# Mutating a nanobody against a bacterial nucleotidyltransferase domain protein

The target is a bacterial nucleotidyltransferase domain-containing protein.

Target sequence: MKDTGLSVATINILVEAFSKYPEIDDVILYGSRAKGNYTSRSDIDLVVKGIISRHIISKILLDLDDSDILYSVDLQSYNDLKNQELIDHIDRVGIVLYKK

Starting nanobody, numbered sequentially along the chain: QVQLVESGGSLVQPGGSLRLSCAASGRTSNILIMGWFRQAPGKEREFVAAISLQDDDTNYADSAKGRFTLSRDNTKNTVYLQMNSLKPDDTAVYYCAAMRSYLYTDEPENYNYWGQGTQVTVSS

Predicted structure:
């Protein structure tokens, strides 16, 4: 599997948090961890696909804040993205961590 | 709903080769990883190999490394397990499995879908 610098325990925490919300279709890792050029302090950059409200984003972030996750999580809805270079990056090198 | 169908299991001599196939059908767009497990009589089901359908990255059990190769066709709905240098200890029912999450590939409880199995027998 690709080297994201994330333990399987960390991925399990993420997957469990997202799996609670049927509005989420896909959870995609992007950024340095998806490219393999992360550092030990790199954030977990996530985008979700689906019919996602800001309320759902906030709930997931609260759940992750209460978890044993050691990293800062950046979470956005794919449909809210406006930067085409970021969209192209996600489409090209994003790693799907979970599908509903 | 995903259905997995294995084929290619047979009786072979030690040192021989077999190619197993697993065809996935149904709602296959949500499959992230496909894998092979095996179970000999009286033993627990054990991991053999897995492949990520996103990038063809593979993971092999120590018992399979160097002898078994996972690949898939260009449709990404069929995976193949090429088994070379077969030994009597490889005798088992081989199961195809698939999962929707990027989780431990060697843990059977992580897999959402399972085939019915295909028998491989290696006998002199």
């Amino acid at each position: 599997m690709k080297d994201t610098g994330l333990s399987v325990a960390t991925i399990n925490i993420l997957v469990e948090a997202f799996s609670k919300y049927p509005e989420i279709d896909d959870v995609i890792l992007y950024g340095s961890r998806a490219k393999g050029n992360y550092t030990s302090r790199s954030d977990i950059d996530l985008v979700v696909k689906g019919i996602i409200s800001r309320h759902i984003i906030s709930k997931i972030l609260l759940d992750l804040d209460d978890s044993d996750i050691l990293y800062s999580v950046d979470l956005q809805s794919y449909n809210d993205l406006k930067n085409q270079e970021l969209i192209d990056h996600i489409d090209r090198v994003g790693i799907v961590l979970y599908k509903k | 709903q995903v259905q997995l169908v294995e084929s290619g299991g047979s009786l072979v001599q030690p040192g021989g080769s077999l190619r197993l196939s697993c065809a996935a059908s149904g709602r296959t767009s949500n499959i992230l990883i496909m894998g092979w497990f095996r179970q000999a009589p009286g033993k627990e089901r054990e991991f053999v190999a897995a492949i990520s359908l996103q990038d063809d990255d593979t993971n092999y059990a120590d018992s399979a490394k160097g002898r078994f190769t996972l690949s898939r066709d260009n449709t990404k709905n069929t995976v193949y397990l090429q088994m070379n240098s077969l030994k009597p200890d490889d005798t088992a029912v081989y199961y195809c499995a698939a999962m929707r999450s990027y989780l431990y590939t060697d843990e059977p409880e992580n897999y959402n879908y399972w085939g019915q199995g295909t028998q491989v027998t290696v006998s002199s």

All structures and binding effects here are predictions, so experiments might show something different.

## 1. D57W and R100F

As a result of D57W and R100F, much of the predicted affinity is lost. In the parent, binder D57 in CDR2 hydrogen bonds to the backbone of target M1 and K2, while binder R100 in CDR3 pairs backbone to backbone with target K99. Tryptophan cannot accept hydrogen bonds as aspartate does, which may matter, but the mutant has no reliable pose to inspect. The starting design remains the parent.

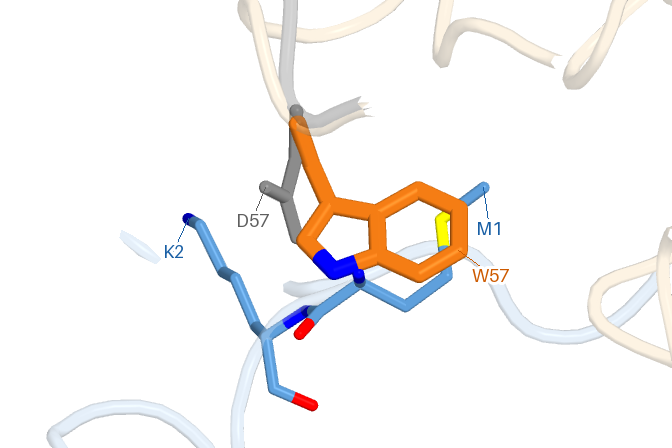
D57W overlaid on the parent's pose, with the old side chain gray, the new one orange, and target M1 and K2 blue. In every panel, a dashed line is a polar contact in that particular model; the description keeps to bonds found in a majority of the models.

## 2. Q54F and D57S

Under Q54F and D57S, the interface is expected to become far weaker. Binder Q54 in CDR2 lies against target V96 and hydrogen bonds to its backbone, a bond that phenylalanine cannot make. Serine at binder position 57 is polar but shorter than aspartate and uncharged. Either change could explain why the mutant fails to dock convincingly, and neither is kept.

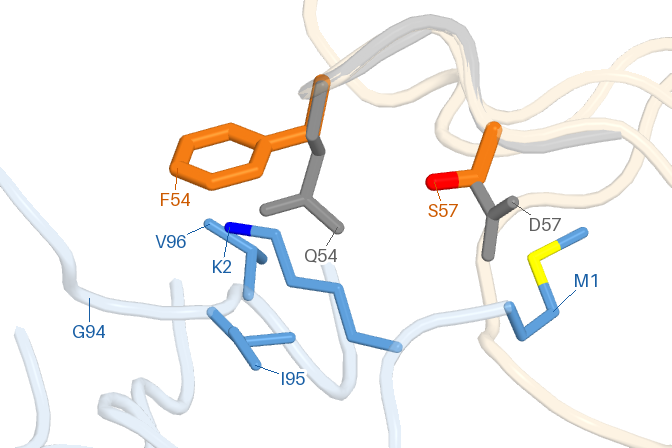
D57S and Q54F overlaid on the parent's pose, beside target M1, K2 and G94 to V96.

## 3. L53A and R100L

The L53A/R100L mutant is predicted to bind far worse and is dropped. Binder L53 has no stable contact, and binder R100 bonds to target K99 through its backbone, which leucine could also do. The mutant's placement is uncertain, and the parent's contacts do not explain the loss.

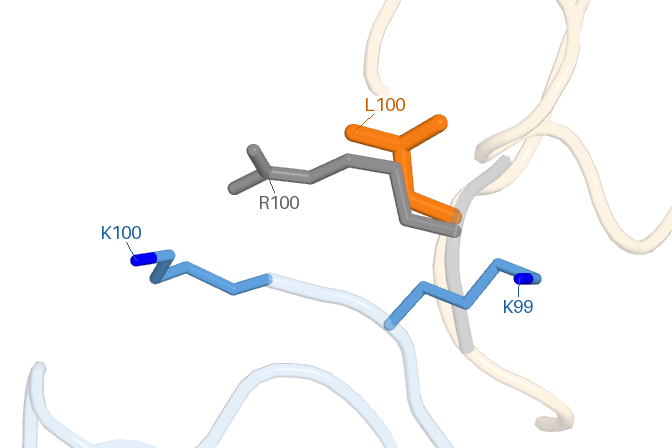
R100L overlaid on the parent's pose, near target K99 and K100.

## 4. N30H and D57T

The N30H/D57T mutant's computed affinity decreases sharply, so the parent stays. Binder N30 in CDR1 normally rests against target K99, where histidine would add bulk. Threonine removes the binder's D57 carboxylate beside target M1 and K2. With no dependable pose, either mutation could be responsible.

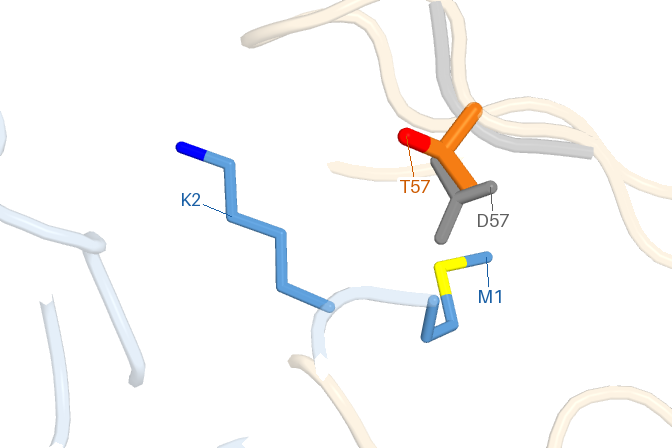
D57T overlaid on the parent's pose, next to target M1 and K2.

## 5. I51M and S101V

I51M with S101V is a predicted improvement on the parent. Binder S101 only grazes target V15, L97 and Y98, whereas V101 settles against V15 on the target's helix. Swapping a hydroxyl for a small, branched hydrophobic group plausibly suits this nonpolar patch.

Binder position 51 goes from brushing target M1 to having no stable contact, and binder D57 loses its packing against target M1 and its bond to the K2 backbone. Valine offers the more obvious explanation for the gain, but neither mutation is tested alone. Both go into the new parent.

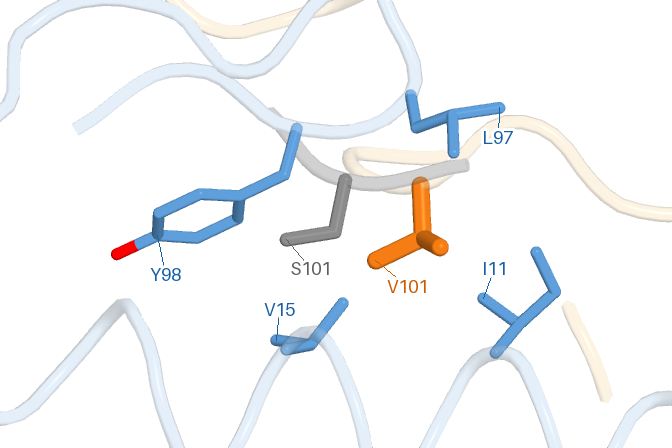
S101V among target I11, V15, L97 and Y98.

## 6. N30K and T58Y

With N30K and T58Y, a great deal of modelled affinity is lost, and the pair is discarded. Lysine at binder position 30 may be repelled by target K99. Binder T58 only skims target M1, and tyrosine might crowd that area. Both ideas are tentative because the mutant cannot be placed reliably.

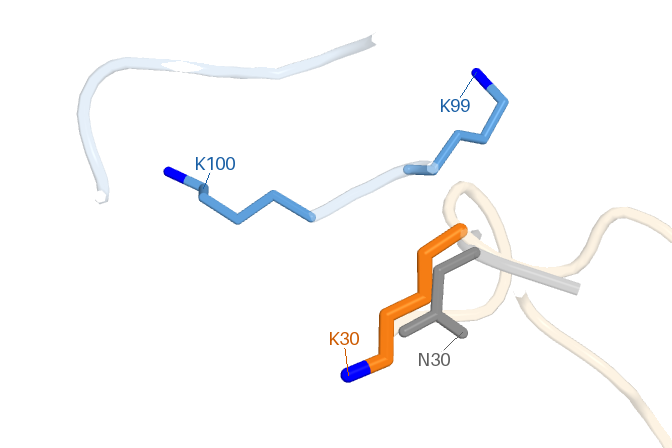
N30K beside target K99 and K100.

## 7. Q54S and D57I

Under Q54S and D57I, the modelled interface becomes much weaker. In this parent, binder Q54 contacts target I95 and V96 and bonds to the V96 backbone, while binder D57 bonds to the backbone of target M1. Serine probably lacks the reach for the first job, and isoleucine has no polar group for the second. No clear binding mode emerges, and the parent is retained.

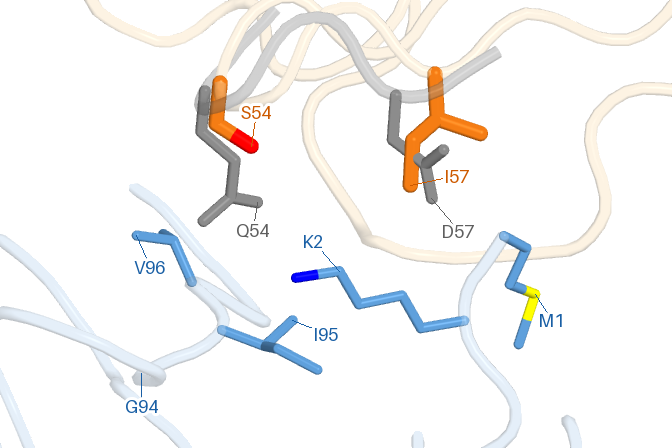
D57I and Q54S with target M1, K2 and G94 to V96.

## 8. Q54S and E109S

The Q54S/E109S mutant is predicted to bind worse and is not kept. Binder S54 still touches target V96 but loses the backbone hydrogen bond and the contact with target I95. Binder R27 also loses a hydrogen bond to the backbone of target K100. Binder position 109 has no lasting contact before or after, so the shorter side chain at 54 is the likelier cause, though E109S could act indirectly.

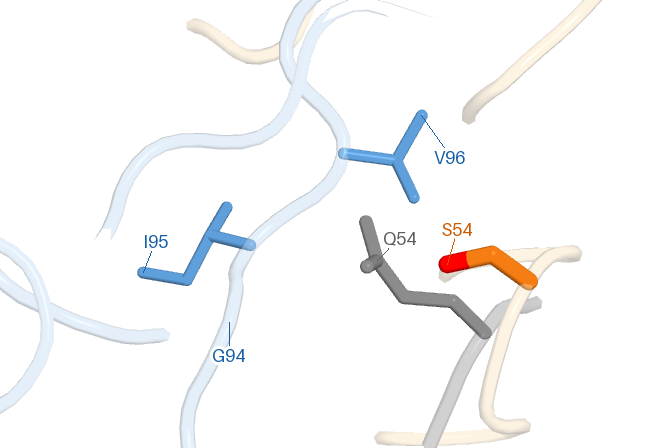
Q54S alongside target G94, I95 and V96.

## 9. L32N and Q54M

Predicted affinity decreases steeply for L32N with Q54M, leaving the parent in place. Binder L32 in CDR1 lies across target V96, L97 and K99, a largely nonpolar contact that probably suits asparagine poorly. Methionine has roughly the length of binder Q54 but lacks its hydrogen-bonding amide. The mutant's own contacts are unresolved.

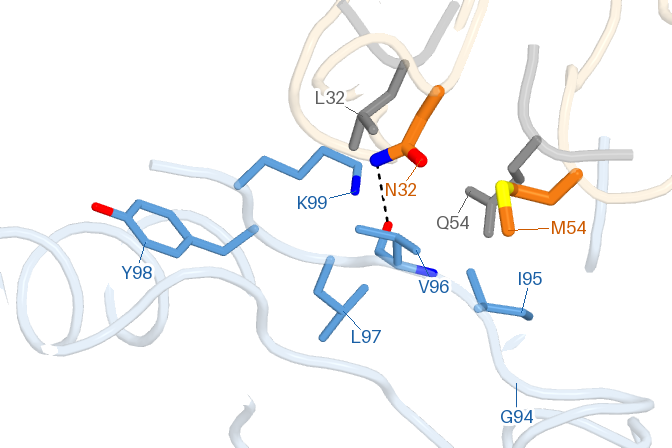
L32N and Q54M along target G94 to K99.

## 10. S29A and Q54F

S29A with Q54F is a large predicted regression from the parent, which stays. Binder S29 makes only glancing contact with target K99, so suspicion falls on losing the bond between binder Q54 and target V96. That agrees with mutant 2, although neither mutant isolates Q54F or gives a trustworthy pose.

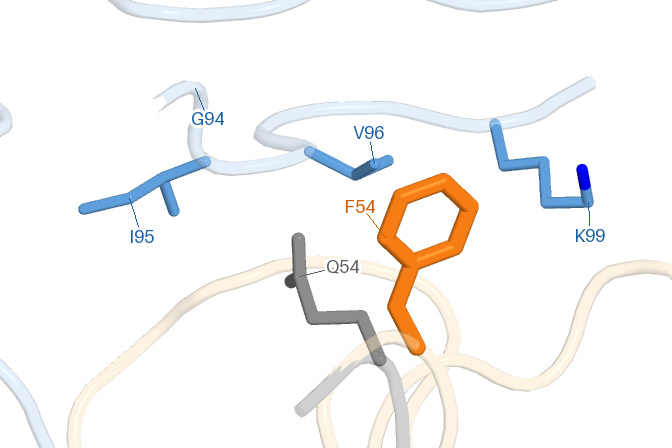
Q54F with target G94, I95, V96 and K99.

## 11. L32I and D57F

As a result of L32I and D57F, expected affinity falls heavily. Isoleucine keeps binder position 32 hydrophobic, but branches closer to the backbone and may fit the target strand less well. Phenylalanine cannot reproduce the hydrogen bond from binder D57 to target M1. The mutant finds no convincing position and is set aside.

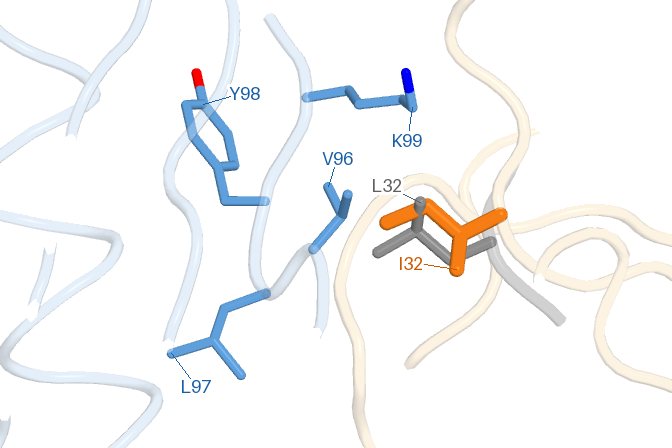
L32I beside target V96, L97, Y98 and K99.

## 12. S29W and Q54R

Under S29W and Q54R, the interface is predicted to weaken greatly, so neither carries forward. Tryptophan adds a large ring where binder S29 just reaches target K99. Arginine can donate hydrogen bonds, but its length and charge may not suit the spot beside target I95 and V96. The pose is too uncertain to check either idea.

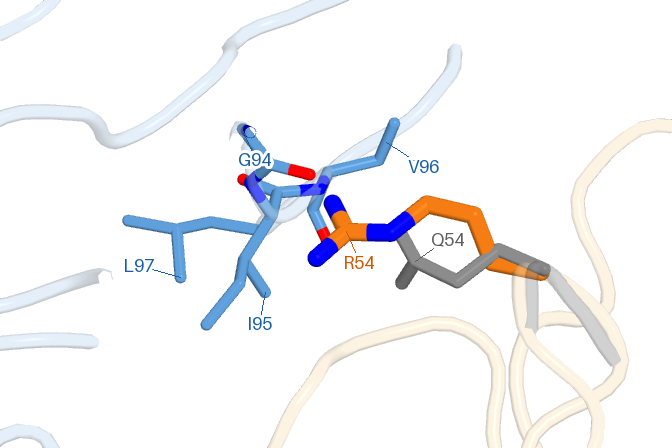
Q54R overlaid on the parent's pose, near target G94 to L97.

## 13. M99L and R100Y

The M99L/R100Y mutant is predicted to bind better and becomes the parent. Binder position 99 has no stable target contact either way. Binder Y100 brushes target L97, Y98 and K99 as arginine did, adding a light touch on target V15.

The clearer changes are elsewhere. Binder L32 gains contact with target Y98, binder D57 again rests against target M1, and binder N59 bonds to the M1 backbone. Meanwhile, binder R27 loses its bond to target K100, and binder L103 and T105 lose their packing with target I11 and M1, respectively. The pair may reshape CDR3 and reseat the nanobody, or removing a positive charge near target K99 may help. Neither mutation can take sole credit.

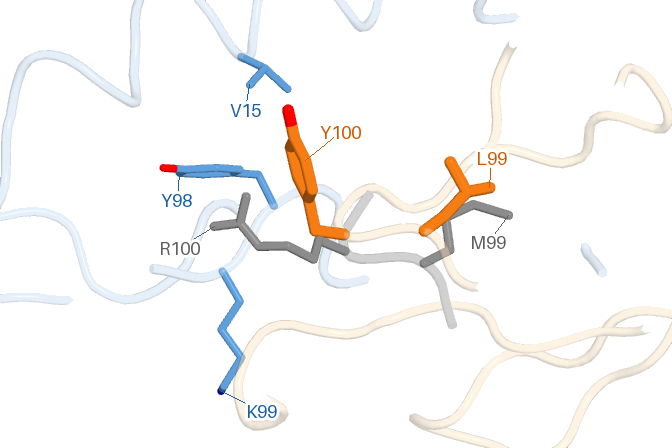
R100Y and M99L with target V15, Y98 and K99.

## 14. Q54M and Y102D

The Q54M/Y102D mutant's computed affinity decreases drastically, and the parent stands. Binder Y102 in CDR3 nestles among target M1, T4, I95 and L97, hydrogen bonds to the target K2 backbone, and pairs its own backbone with that of L97. Aspartate would replace the ring with a charge in mostly nonpolar surroundings, while methionine removes the amide at binder position 54. No credible complex results.

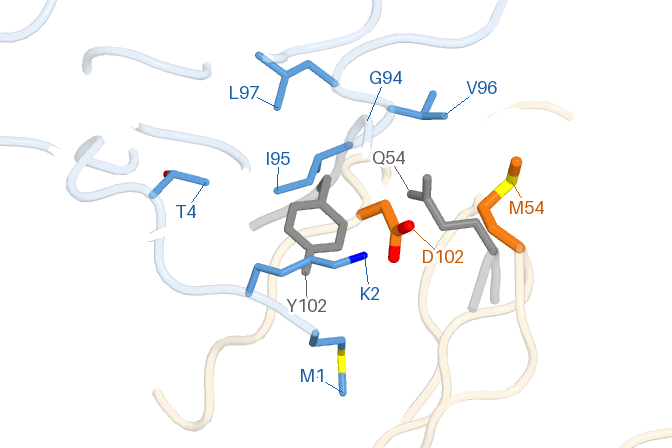
Y102D and Q54M with target M1, K2, T4 and G94 to L97.

## 15. R27D and Y102W

R27D with Y102W is a major predicted regression and is not kept. Binder W102 retains contact with target M1, I95 and L97, including the backbone pairing, but loses target T4 and the bond to the K2 backbone. This suggests that tyrosine's hydroxyl and size both matter.

Binder D27 also gives up arginine's faint contact with target K100. Binder L32 loses its packing with target L97 and Y98, and binder N59 its bond to target M1. Binder L103 and T105 regain target I11 and M1, evidently without making up the difference.

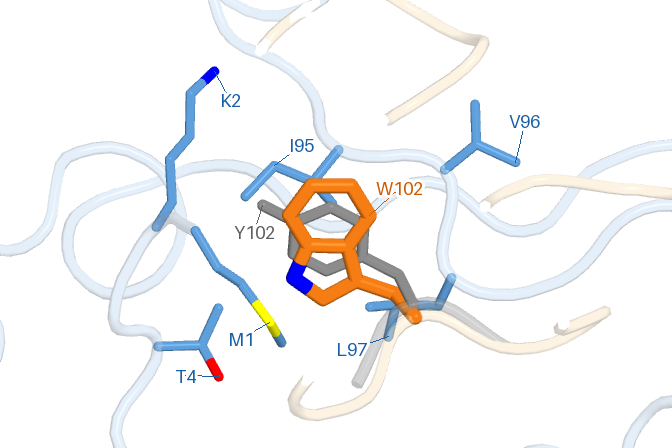
Y102W among target M1, K2, T4 and I95 to L97.

## 16. Q54F and Y102L

As a result of Q54F and Y102L, much of the predicted affinity is lost, and the parent is unchanged. Both new side chains are hydrophobic, but neither can hydrogen bond to the target backbone at V96 or K2. The mutant has no well-defined pose, which fits the idea that these sites need polar groups as well as packing.

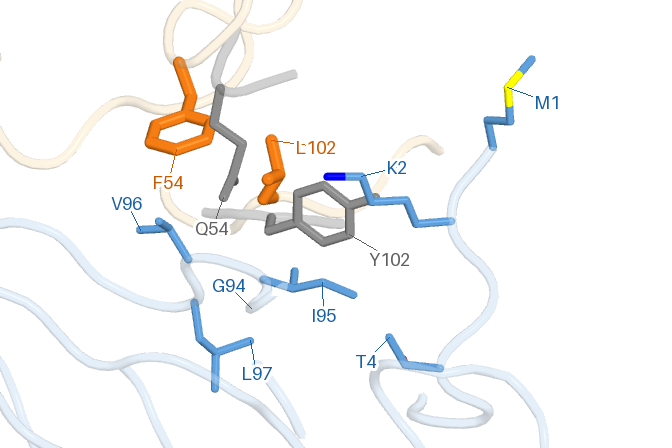
Y102L and Q54F with target M1, K2, T4 and G94 to L97.

## The final design and what the target wants

The best design is mutant 13, which carries I51M, M99L, R100Y and S101V. It is predicted to bind far better than the start, with moderate confidence in the modelled interface.

Final sequence: QVQLVESGGSLVQPGGSLRLSCAASGRTSNILIMGWFRQAPGKEREFVAAMSLQDDDTNYADSAKGRFTLSRDNTKNTVYLQMNSLKPDDTAVYYCAALYVYLYTDEPENYNYWGQGTQVTVSS

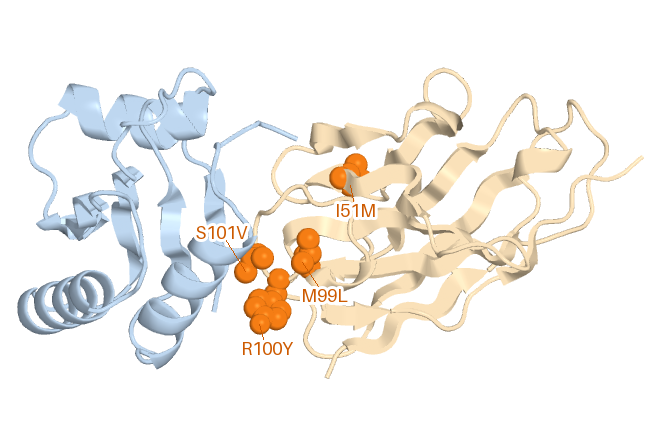
The final complex, with the target pale blue, the binder pale orange and side chains that differ from the start as orange spheres.

The predictions favor a binder that grips both the target's N-terminus and its I95 to K99 strand. Binder Y102 bridges them with an aromatic ring and hydrogen bonds. Along the strand, the favored binder residues are a hydrophobic leucine at 32 and a glutamine at 54, long enough to bond to the target V96 backbone. At the N-terminus, acidic binder D55 and D57 form salt bridges with target K2 in the final model, while binder I33, S52 and N59 help surround target M1.

In CDR3, the predictions favor a small hydrophobic residue at 101 facing the target helix, where valine first meets V15 and finally rests against I11. They also favor leucine at 99 together with tyrosine at 100. They argue against replacing binder Q54, D57 or Y102, even with related side chains, and against disturbing binder N30 or L32. Because every mutation comes with a partner, these preferences for individual positions remain inferences.